# Designing a nanobody against a RelE/ParE toxin

The target is a type II toxin-antitoxin system RelE/ParE family toxin from *Erysipelothrix aquatica*.

Target sequence: MEIKYINEEEFYKEISKLNKKLFAKVIRTLETVEGDGLEYVDTKHVDGEIYEIRIRHANDAYRVLFKYDEKARDVIVVSHGFAKKTQRTPEKEKQKARRRFE

Starting nanobody, numbered sequentially: QVQLQESGGGLVQPGGSLRLSCAASGSISKILLMGWYRQTPGNQRELVATIVLSGPTVYADSLKGRFTISRENAENTVYLQMNSLKPEDTAIYYCKYRVKIRRYVTAAYWGQGTQVTVSS

The two are predicted to dock like this:
């Protein structure tokens, strides 16, 4: 599966602020998506075209928001990630993803 | 166009060392990620180590202290120093780059793979 990013450099800068083990888990999870697709990672539909990849290490939770590419079924487009503090995805993160996908 | 050239693989006895290298050439604006992965037949590809432009180096937990990833800034080259090699390290090793080609355009490139065999 191909992974495109709205802004890959920004994405790496943001996840580099995470603790090293969670950062490593985010990188490994995205590599699994690229190599083996979404079947082996924890995903959920969030709202409209927005999906999330759910990543955990110990007590830490991280979410990566993405959509499927409209023209290619084996391509996803990553908007951004955020540290999960509540069970539901905050509306501001959903709105951010919507704007970035426009 | 980006091309990756891998070298340094081969046959080595248990306890030995190898240094893999992977040089990238072509139209590259910026390198965002450089890494090494390995795969055995019938298994998923496993991350060995990565360098991300703005982040810490990432290693697979199973390799603690035996492998070191490094880069040469001026030459677009990533290395994997493998020490204290064990038979279970036998695999095809792949380098990978993620690169910025132009503003908002990035891509992944993979090497063809180099065989590392650890046996007596």
């Amino acid at each position: 599966m191909e992974i495109k990013y709205i802004n890959e450099e920004e994405f790496y800068k943001e996840i580099s602020k995470l603790n090293k083990k969670l950062f490593a888990k985010v990188i490994r999870t995205l590599e699994t998506v690229e190599g083996d697709g979404l079947e082996y990672v924890d995903t959920k539909h969030v709202d409209g075209e927005i999906y999330e990849i759910r990543i955990r290490h110990a007590n830490d939770a991280y979410r990566v928001l993405f959509k499927y590419d409209e023209k290619a079924r084996d391509v996803i487009v990553v908007s951004h990630g955020f540290a999960k503090k509540t069970q539901r995805t905050p509306e501001k993160e959903k709105q951010k993803a919507r704007r970035r996908f426009e | 166009q980006v091309q990756l050239q891998e070298s340094g693989g081969g046959l080595v006895q248990p306890g030995g060392s190898l240094r893999l290298s992977c040089a990238a050439s072509g139209s590259i604006s910026k390198i965002l990620l450089m890494g090494w992965y390995r795969q055995t037949p019938g298994n998923q590809r496993e991350l060995v180590a990565t360098i991300v432009l703005s982040g810490p180096t990432v290693y697979a937990d199973s390799l603690k202290g035996r492998f070191t990833i490094s880069r040469e800034n001026a030459e677009n080259t990533v290395y994997l120093q493998m020490n204290s090699l064990k038979p279970e390290d036998t695999a095809i090793y792949y380098c990978k780059y993620r690169v910025k080609i132009r503003r908002y355009v990035t891509a992944a490139y993979w090497g063809q793979g180099t065989q590392v065999t650890v046996s007596s």

All structures and binding effects described here come from computation, and none was measured.

## CDR1 and CDR2

The first step, Leu33Pro + Gly55Asp, sharply lowered predicted affinity. Pro33 still lay against the target's Tyr12, but Asp55 found no lasting partner, and the binder's Lys30 lost its salt bridge to the target's Glu9. Proline restricts the backbone while glycine frees it, so either mutation may have distorted its loop. The starting design remained the baseline.

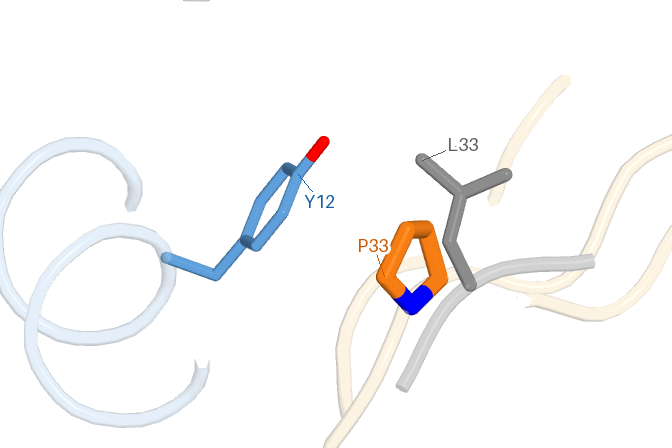
Leu33Pro beside the target's Tyr12, with the old side chain in gray, the new one in orange and target residues in blue. Each close-up shows one of several predicted models, with close polar atoms joined by dashes; a bond that most other predictions lack is treated as absent in the text.

With Pro56Arg + Thr57Lys, predicted affinity rose. Pro56 had packed against the target's Ser16, Lys20 and Phe23. Arg56 held on to Ser16 and Phe23 and added hydrogen bonds to the backbone of Ser16 and Leu18, while Lys57 only grazed Phe23. Backbone carbonyls at a helix end welcome a positively charged donor, which may explain the gain. This pair became the baseline.

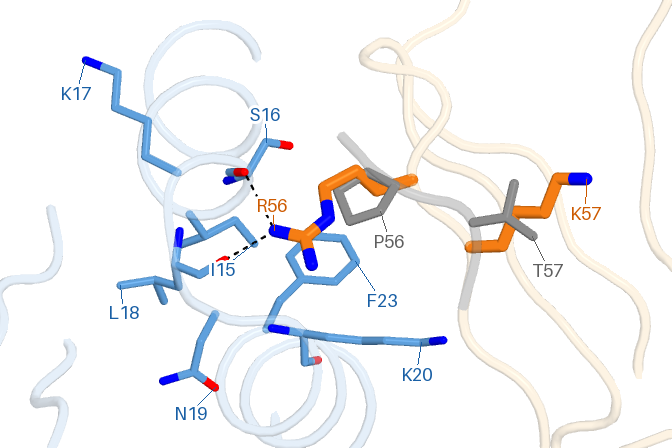
Pro56Arg + Thr57Lys near the target's Ser16, Leu18 and Phe23.

Leu32Arg + Leu33Arg was expected to hurt badly and was dropped. The binder's Leu32 had nestled among the target's Glu8, Glu9 and Tyr12, with Leu33 also against Tyr12. The variant could not be placed reliably on the target, so nearby acids were apparently not enough to make this pair of arginines fit.

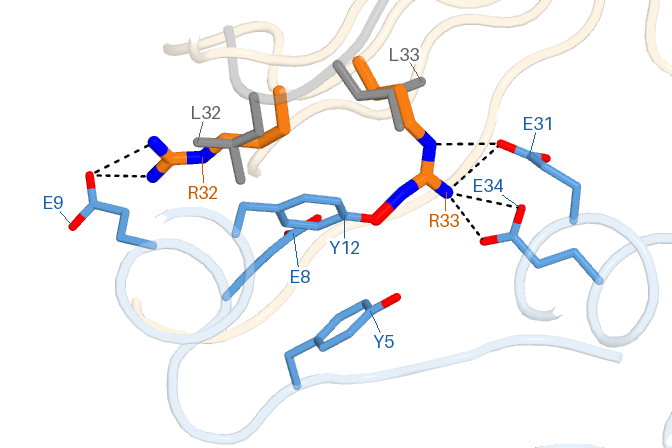
Leu32Arg + Leu33Arg with the target's Glu8, Glu9, Tyr12 and Glu31.

## Hydrophobic contacts and CDR3

Predicted affinity fell steeply with Val58Met + Lys96His, leaving the baseline unchanged. Met58 kept the valine's contacts with the target's Phe23, Ala24 and Arg28 but lost Ile27. His96, shorter than lysine and usually neutral, gave up the salt bridges to the target's Glu31 and Glu34. Either loss could have contributed.

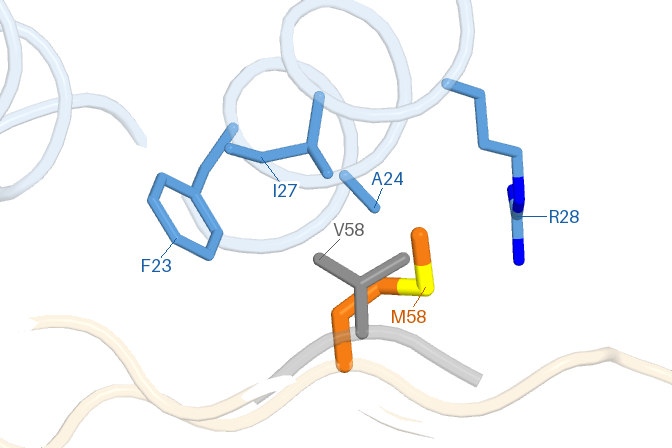
Val58Met against the target's Phe23, Ala24, Ile27 and Arg28.

Leu32Tyr + Val52Ser also brought a large fall in predicted affinity and was set aside. No dependable binding arrangement emerged. Tyrosine may have been too bulky for the leucine's place, and serine removed a hydrophobic side chain that had met the target's Phe23.

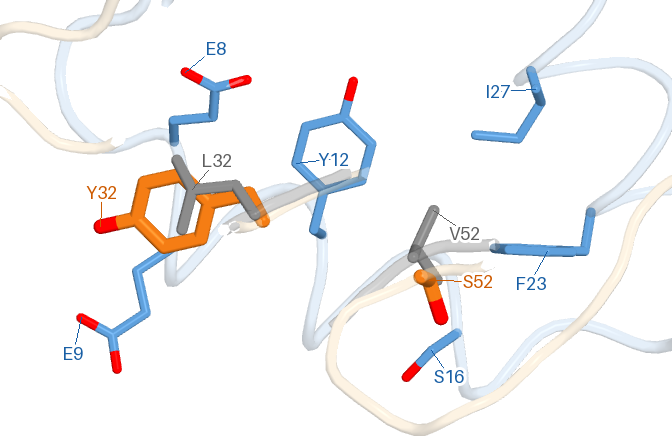
Leu32Tyr + Val52Ser near the target's Glu8, Glu9, Tyr12 and Phe23.

The next step, Leu33Phe + Leu53Gly, was expected to hurt and was not kept. Phe33 packed against the target's Tyr12 as leucine had, without gaining a partner. Gly53 had no side chain to cover the target's Glu9 and Tyr12, making it the more visible liability.

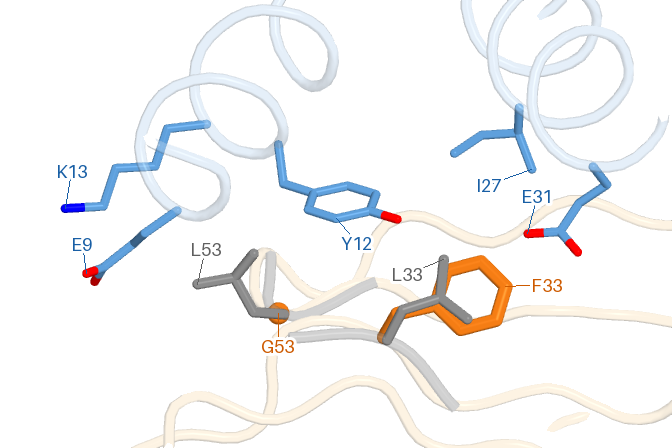
Leu33Phe + Leu53Gly around the target's Glu9 and Tyr12.

For Arg56Lys + Arg98Tyr, predicted affinity fell a long way, and the baseline stood. The complex was too uncertain to assign contacts. The binder's Arg98 had formed salt bridges with the target's Glu8 and Glu34 and a hydrogen bond to the backbone of Ile3. An uncharged tyrosine could not supply those salt bridges.

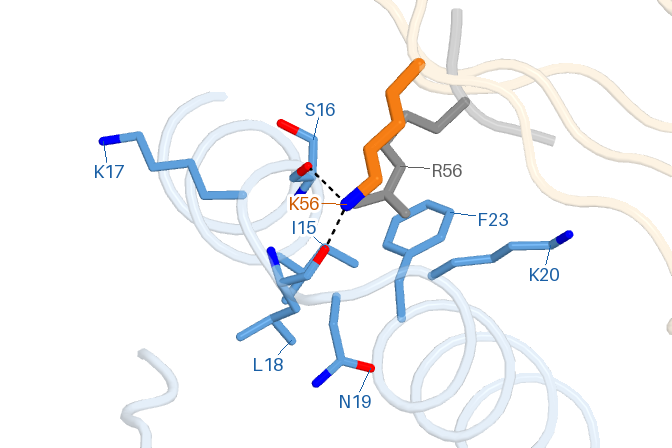
Arg56Lys near the target's Ser16, Leu18 and Phe23.

Arg56Lys + Lys57Thr left predicted affinity about level and was not adopted. Lys56 reproduced the arginine's backbone hydrogen bonds and packing, while Thr57 only brushed the target's Phe23. This suggested that either basic residue suited position 56 and that position 57 mattered little. It also pointed to Arg98Tyr as the likelier cause of the preceding fall.

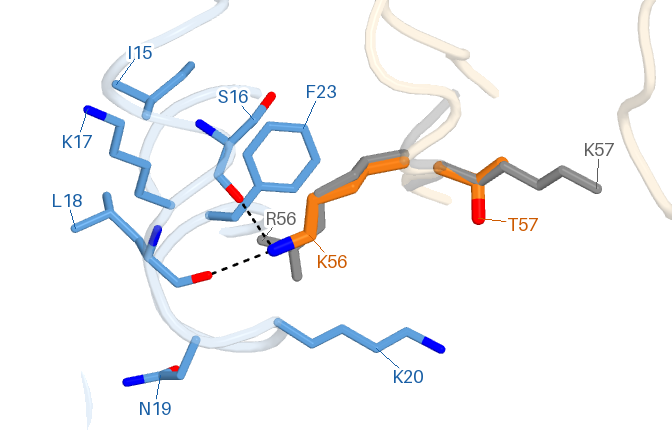
Arg56Lys + Lys57Thr beside the target's Ser16, Leu18 and Phe23.

## Around the target's Glu9

Leu32Val + Ala108Gln lowered predicted affinity and was discarded. The shorter Val32 still reached the target's Glu8 and Tyr12 but no longer Glu9. Gln108, like the alanine before it, hardly met the target's Glu34, so the lost reach at position 32 seemed the better explanation.

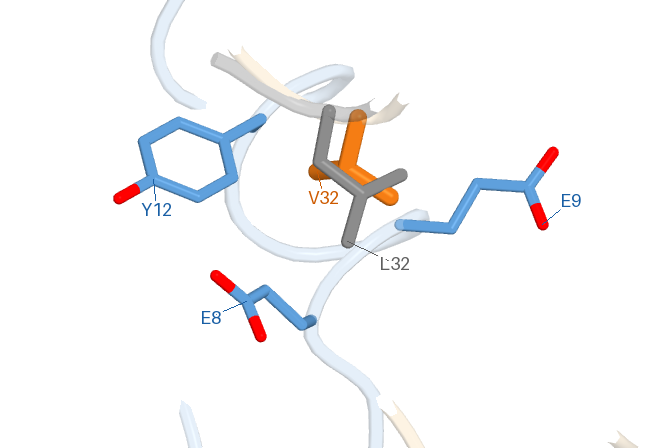
Leu32Val among the target's Glu8, Glu9 and Tyr12.

Leu32Val + Leu33Arg was expected to hurt severely and went no further. Both leucines against the target's Tyr12 were gone, and the variant had no reliable placement. This was a larger loss than when valine was paired with Gln108, but there were no trustworthy contacts to show why.

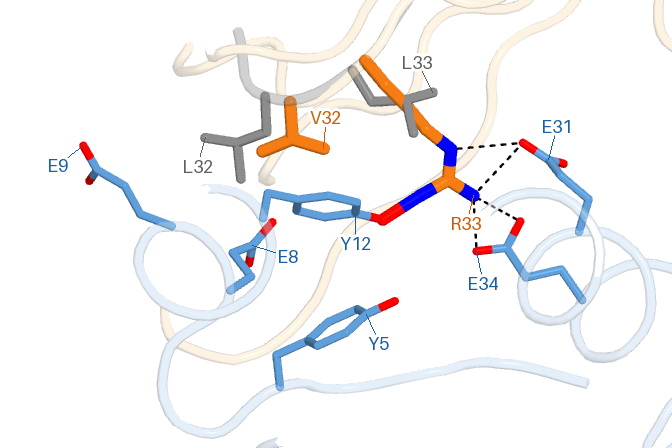
Leu32Val + Leu33Arg near the target's Glu8, Glu9, Tyr12 and Glu31.

Predicted affinity fell with Lys30Tyr + Tyr104Trp, so the baseline held. Tyr30 packed against the target's Glu9 but lacked the lysine's salt bridge. Trp104 made firmer contact with the target's Ile6, apparently too little to compensate, and the binder's Arg98 stopped packing against the target's Glu8.

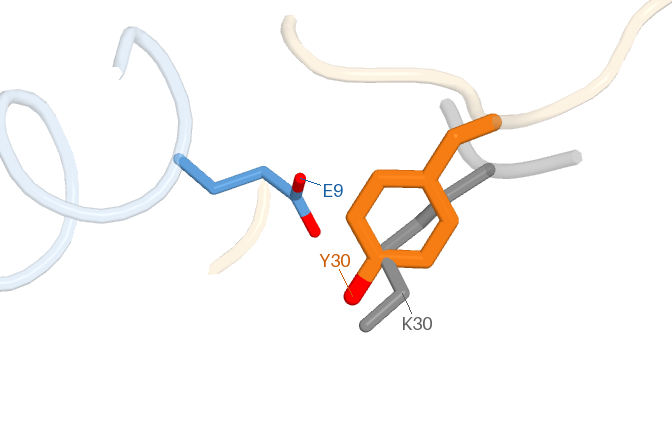
Lys30Tyr next to the target's Glu9.

Leu32Ala + Arg56Trp cut predicted affinity heavily and was rejected. The binding arrangement was again uncertain. Alanine removed most of the side chain that had met the target's Glu8, Glu9 and Tyr12, and tryptophan replaced a flexible, charged hydrogen-bond donor with a rigid ring. Their effects could not be separated.

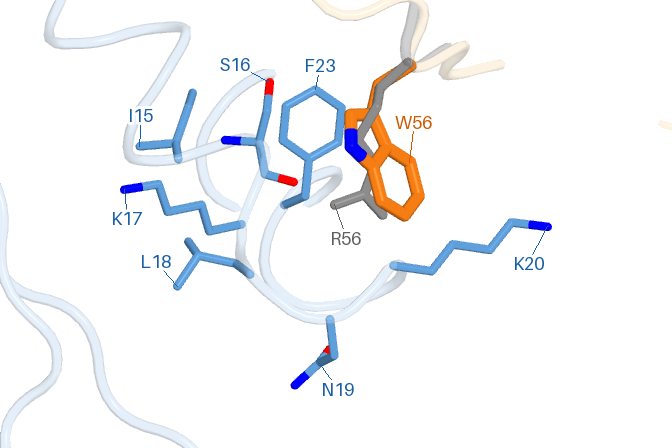
Arg56Trp, overlaid on the earlier design's pose, near the target's Ser16, Leu18 and Phe23.

Leu53Ile + Lys100Asn was expected to help and became the new baseline. Ile53 stayed against the target's Glu9 but left Tyr12, which the binder's Val52 now contacted. Asn100 gave up the lysine's salt bridge to Glu9 and found no replacement. These contacts did not readily explain the gain, though they suggested that this salt bridge was dispensable.

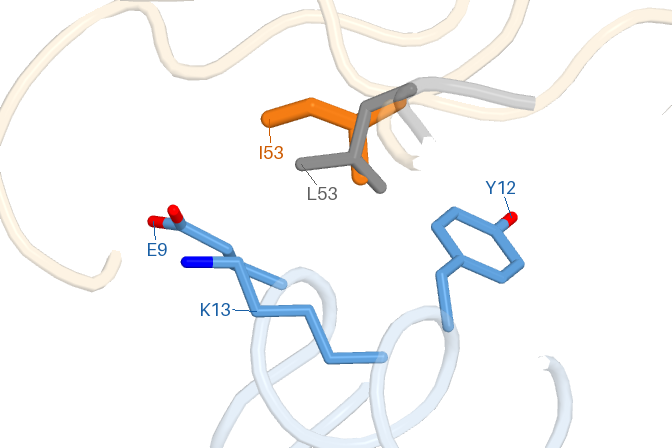
Leu53Ile near the target's Glu9, Tyr12 and Lys13.

## Around the target's Ile27, Glu31 and Glu34

With Leu33Arg + Ser54Thr, predicted affinity rose, and the pair was carried forward. Arg33 kept the contact with the target's Tyr12, reached Ile27 and formed a salt bridge to Glu31, which the binder's Lys96 relinquished. Thr54 preserved the serine's hydrogen bond to the target's Ser16 and added packing against Lys13 and Ser16. Both earlier Arg33 variants had also replaced Leu32, so the arginine may have needed that neighbor, although CDR2 and CDR3 had changed too.

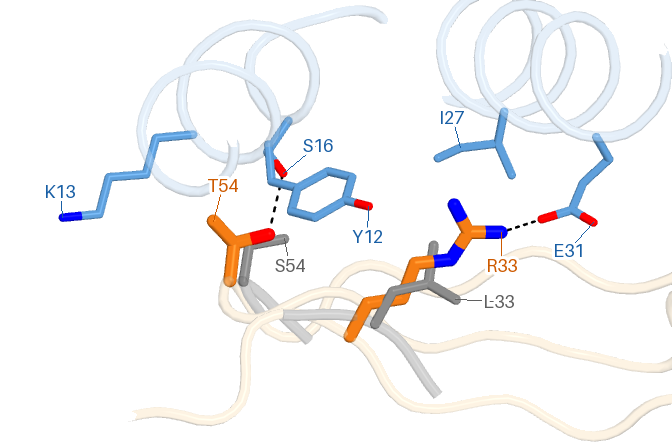
Leu33Arg + Ser54Thr with the target's Tyr12, Lys13, Ser16, Ile27 and Glu31.

Lys96Glu + Tyr104Ala made little difference to predicted affinity, and the baseline was retained. Glu96 lost the salt bridge to the target's Glu34, and Ala104 removed only a glancing contact with the target's Asn7. Meanwhile, the binder's Arg98 gained a salt bridge to the target's Glu31 and a hydrogen bond to Tyr12. With Arg33 also serving this acidic patch, Lys96 may have become less important.

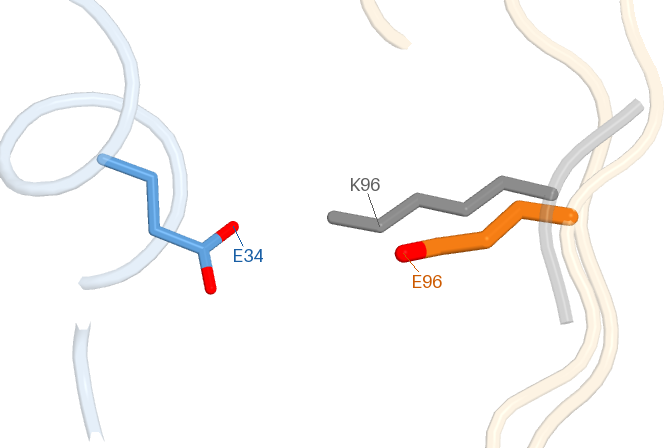
Lys96Glu near the target's Glu34.

Arg33Thr + Val58Ile was expected to hurt and was not taken up. Thr33 still touched the target's Tyr12 but lost Ile27 and the Glu31 salt bridge. Ile58 kept the target's Ala24 and Ile27 but lost Phe23 and Arg28. Like methionine earlier, it covered less of this surface than the smaller valine, though neither was tested alone.

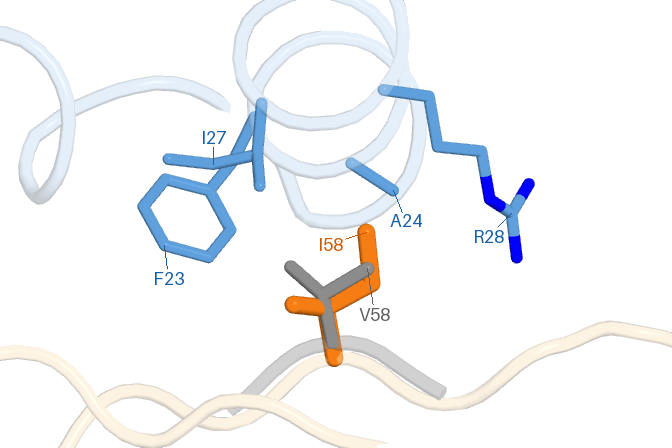
Val58Ile against the target's Phe23, Ala24, Ile27 and Arg28.

## The whole interface

The best design carried Leu33Arg + Leu53Ile + Ser54Thr + Pro56Arg + Thr57Lys + Lys100Asn. Its predicted affinity was far above that of the starting nanobody, and its interface was modelled with confidence.

Final sequence: QVQLQESGGGLVQPGGSLRLSCAASGSISKILRMGWYRQTPGNQRELVATIVITGRKVYADSLKGRFTISRENAENTVYLQMNSLKPEDTAIYYCKYRVNIRRYVTAAYWGQGTQVTVSS

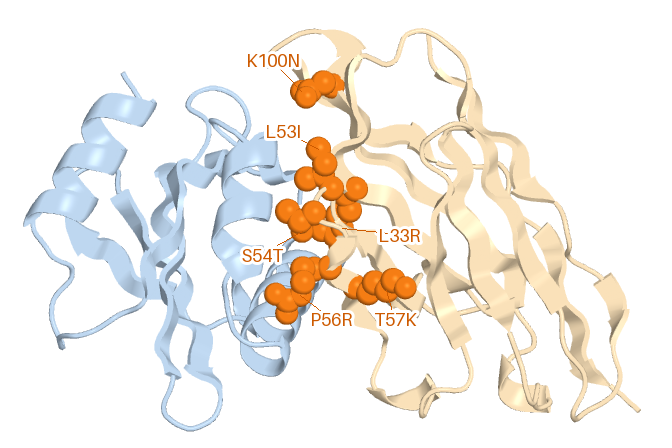
The final complex, with the target in pale blue, the binder in pale orange and side chains that differ from the start as orange spheres.

Because mutations came in pairs, preferences at single positions remain inferences. The predictions favor close hydrophobic packing along the target's helices: the binder's Leu32 and Ile53 against the target's Glu9 and Tyr12, Val52 against Tyr12 and Phe23, and Val58 against Phe23, Ala24, Ile27 and Arg28. Leucine at 32 was the most consistent preference, since every variant replacing it lost predicted affinity.

They also favor well-placed positive charges: the binder's Lys30 at the target's Glu9, Arg33 at Glu31, Arg98 at Glu8, and arginine or lysine at 56 for the backbone of Ser16 and Leu18. Position 54 suits a small hydroxyl side chain, such as threonine, facing the target's Ser16. The framework contributes too, with Tyr37 hydrogen bonding to the target's Glu31 and Asp61 pairing with its Arg28. Positions 57, 100 and 104 appear more forgiving, as does 96 once Arg33 is present.

The predictions argue against replacing Leu32, enlarging Val58, stripping the hydrophobic side chains from 52 or 53, combining proline at 33 with aspartate at 55, or trading the charges at 30, 56 and 98 for aromatic rings.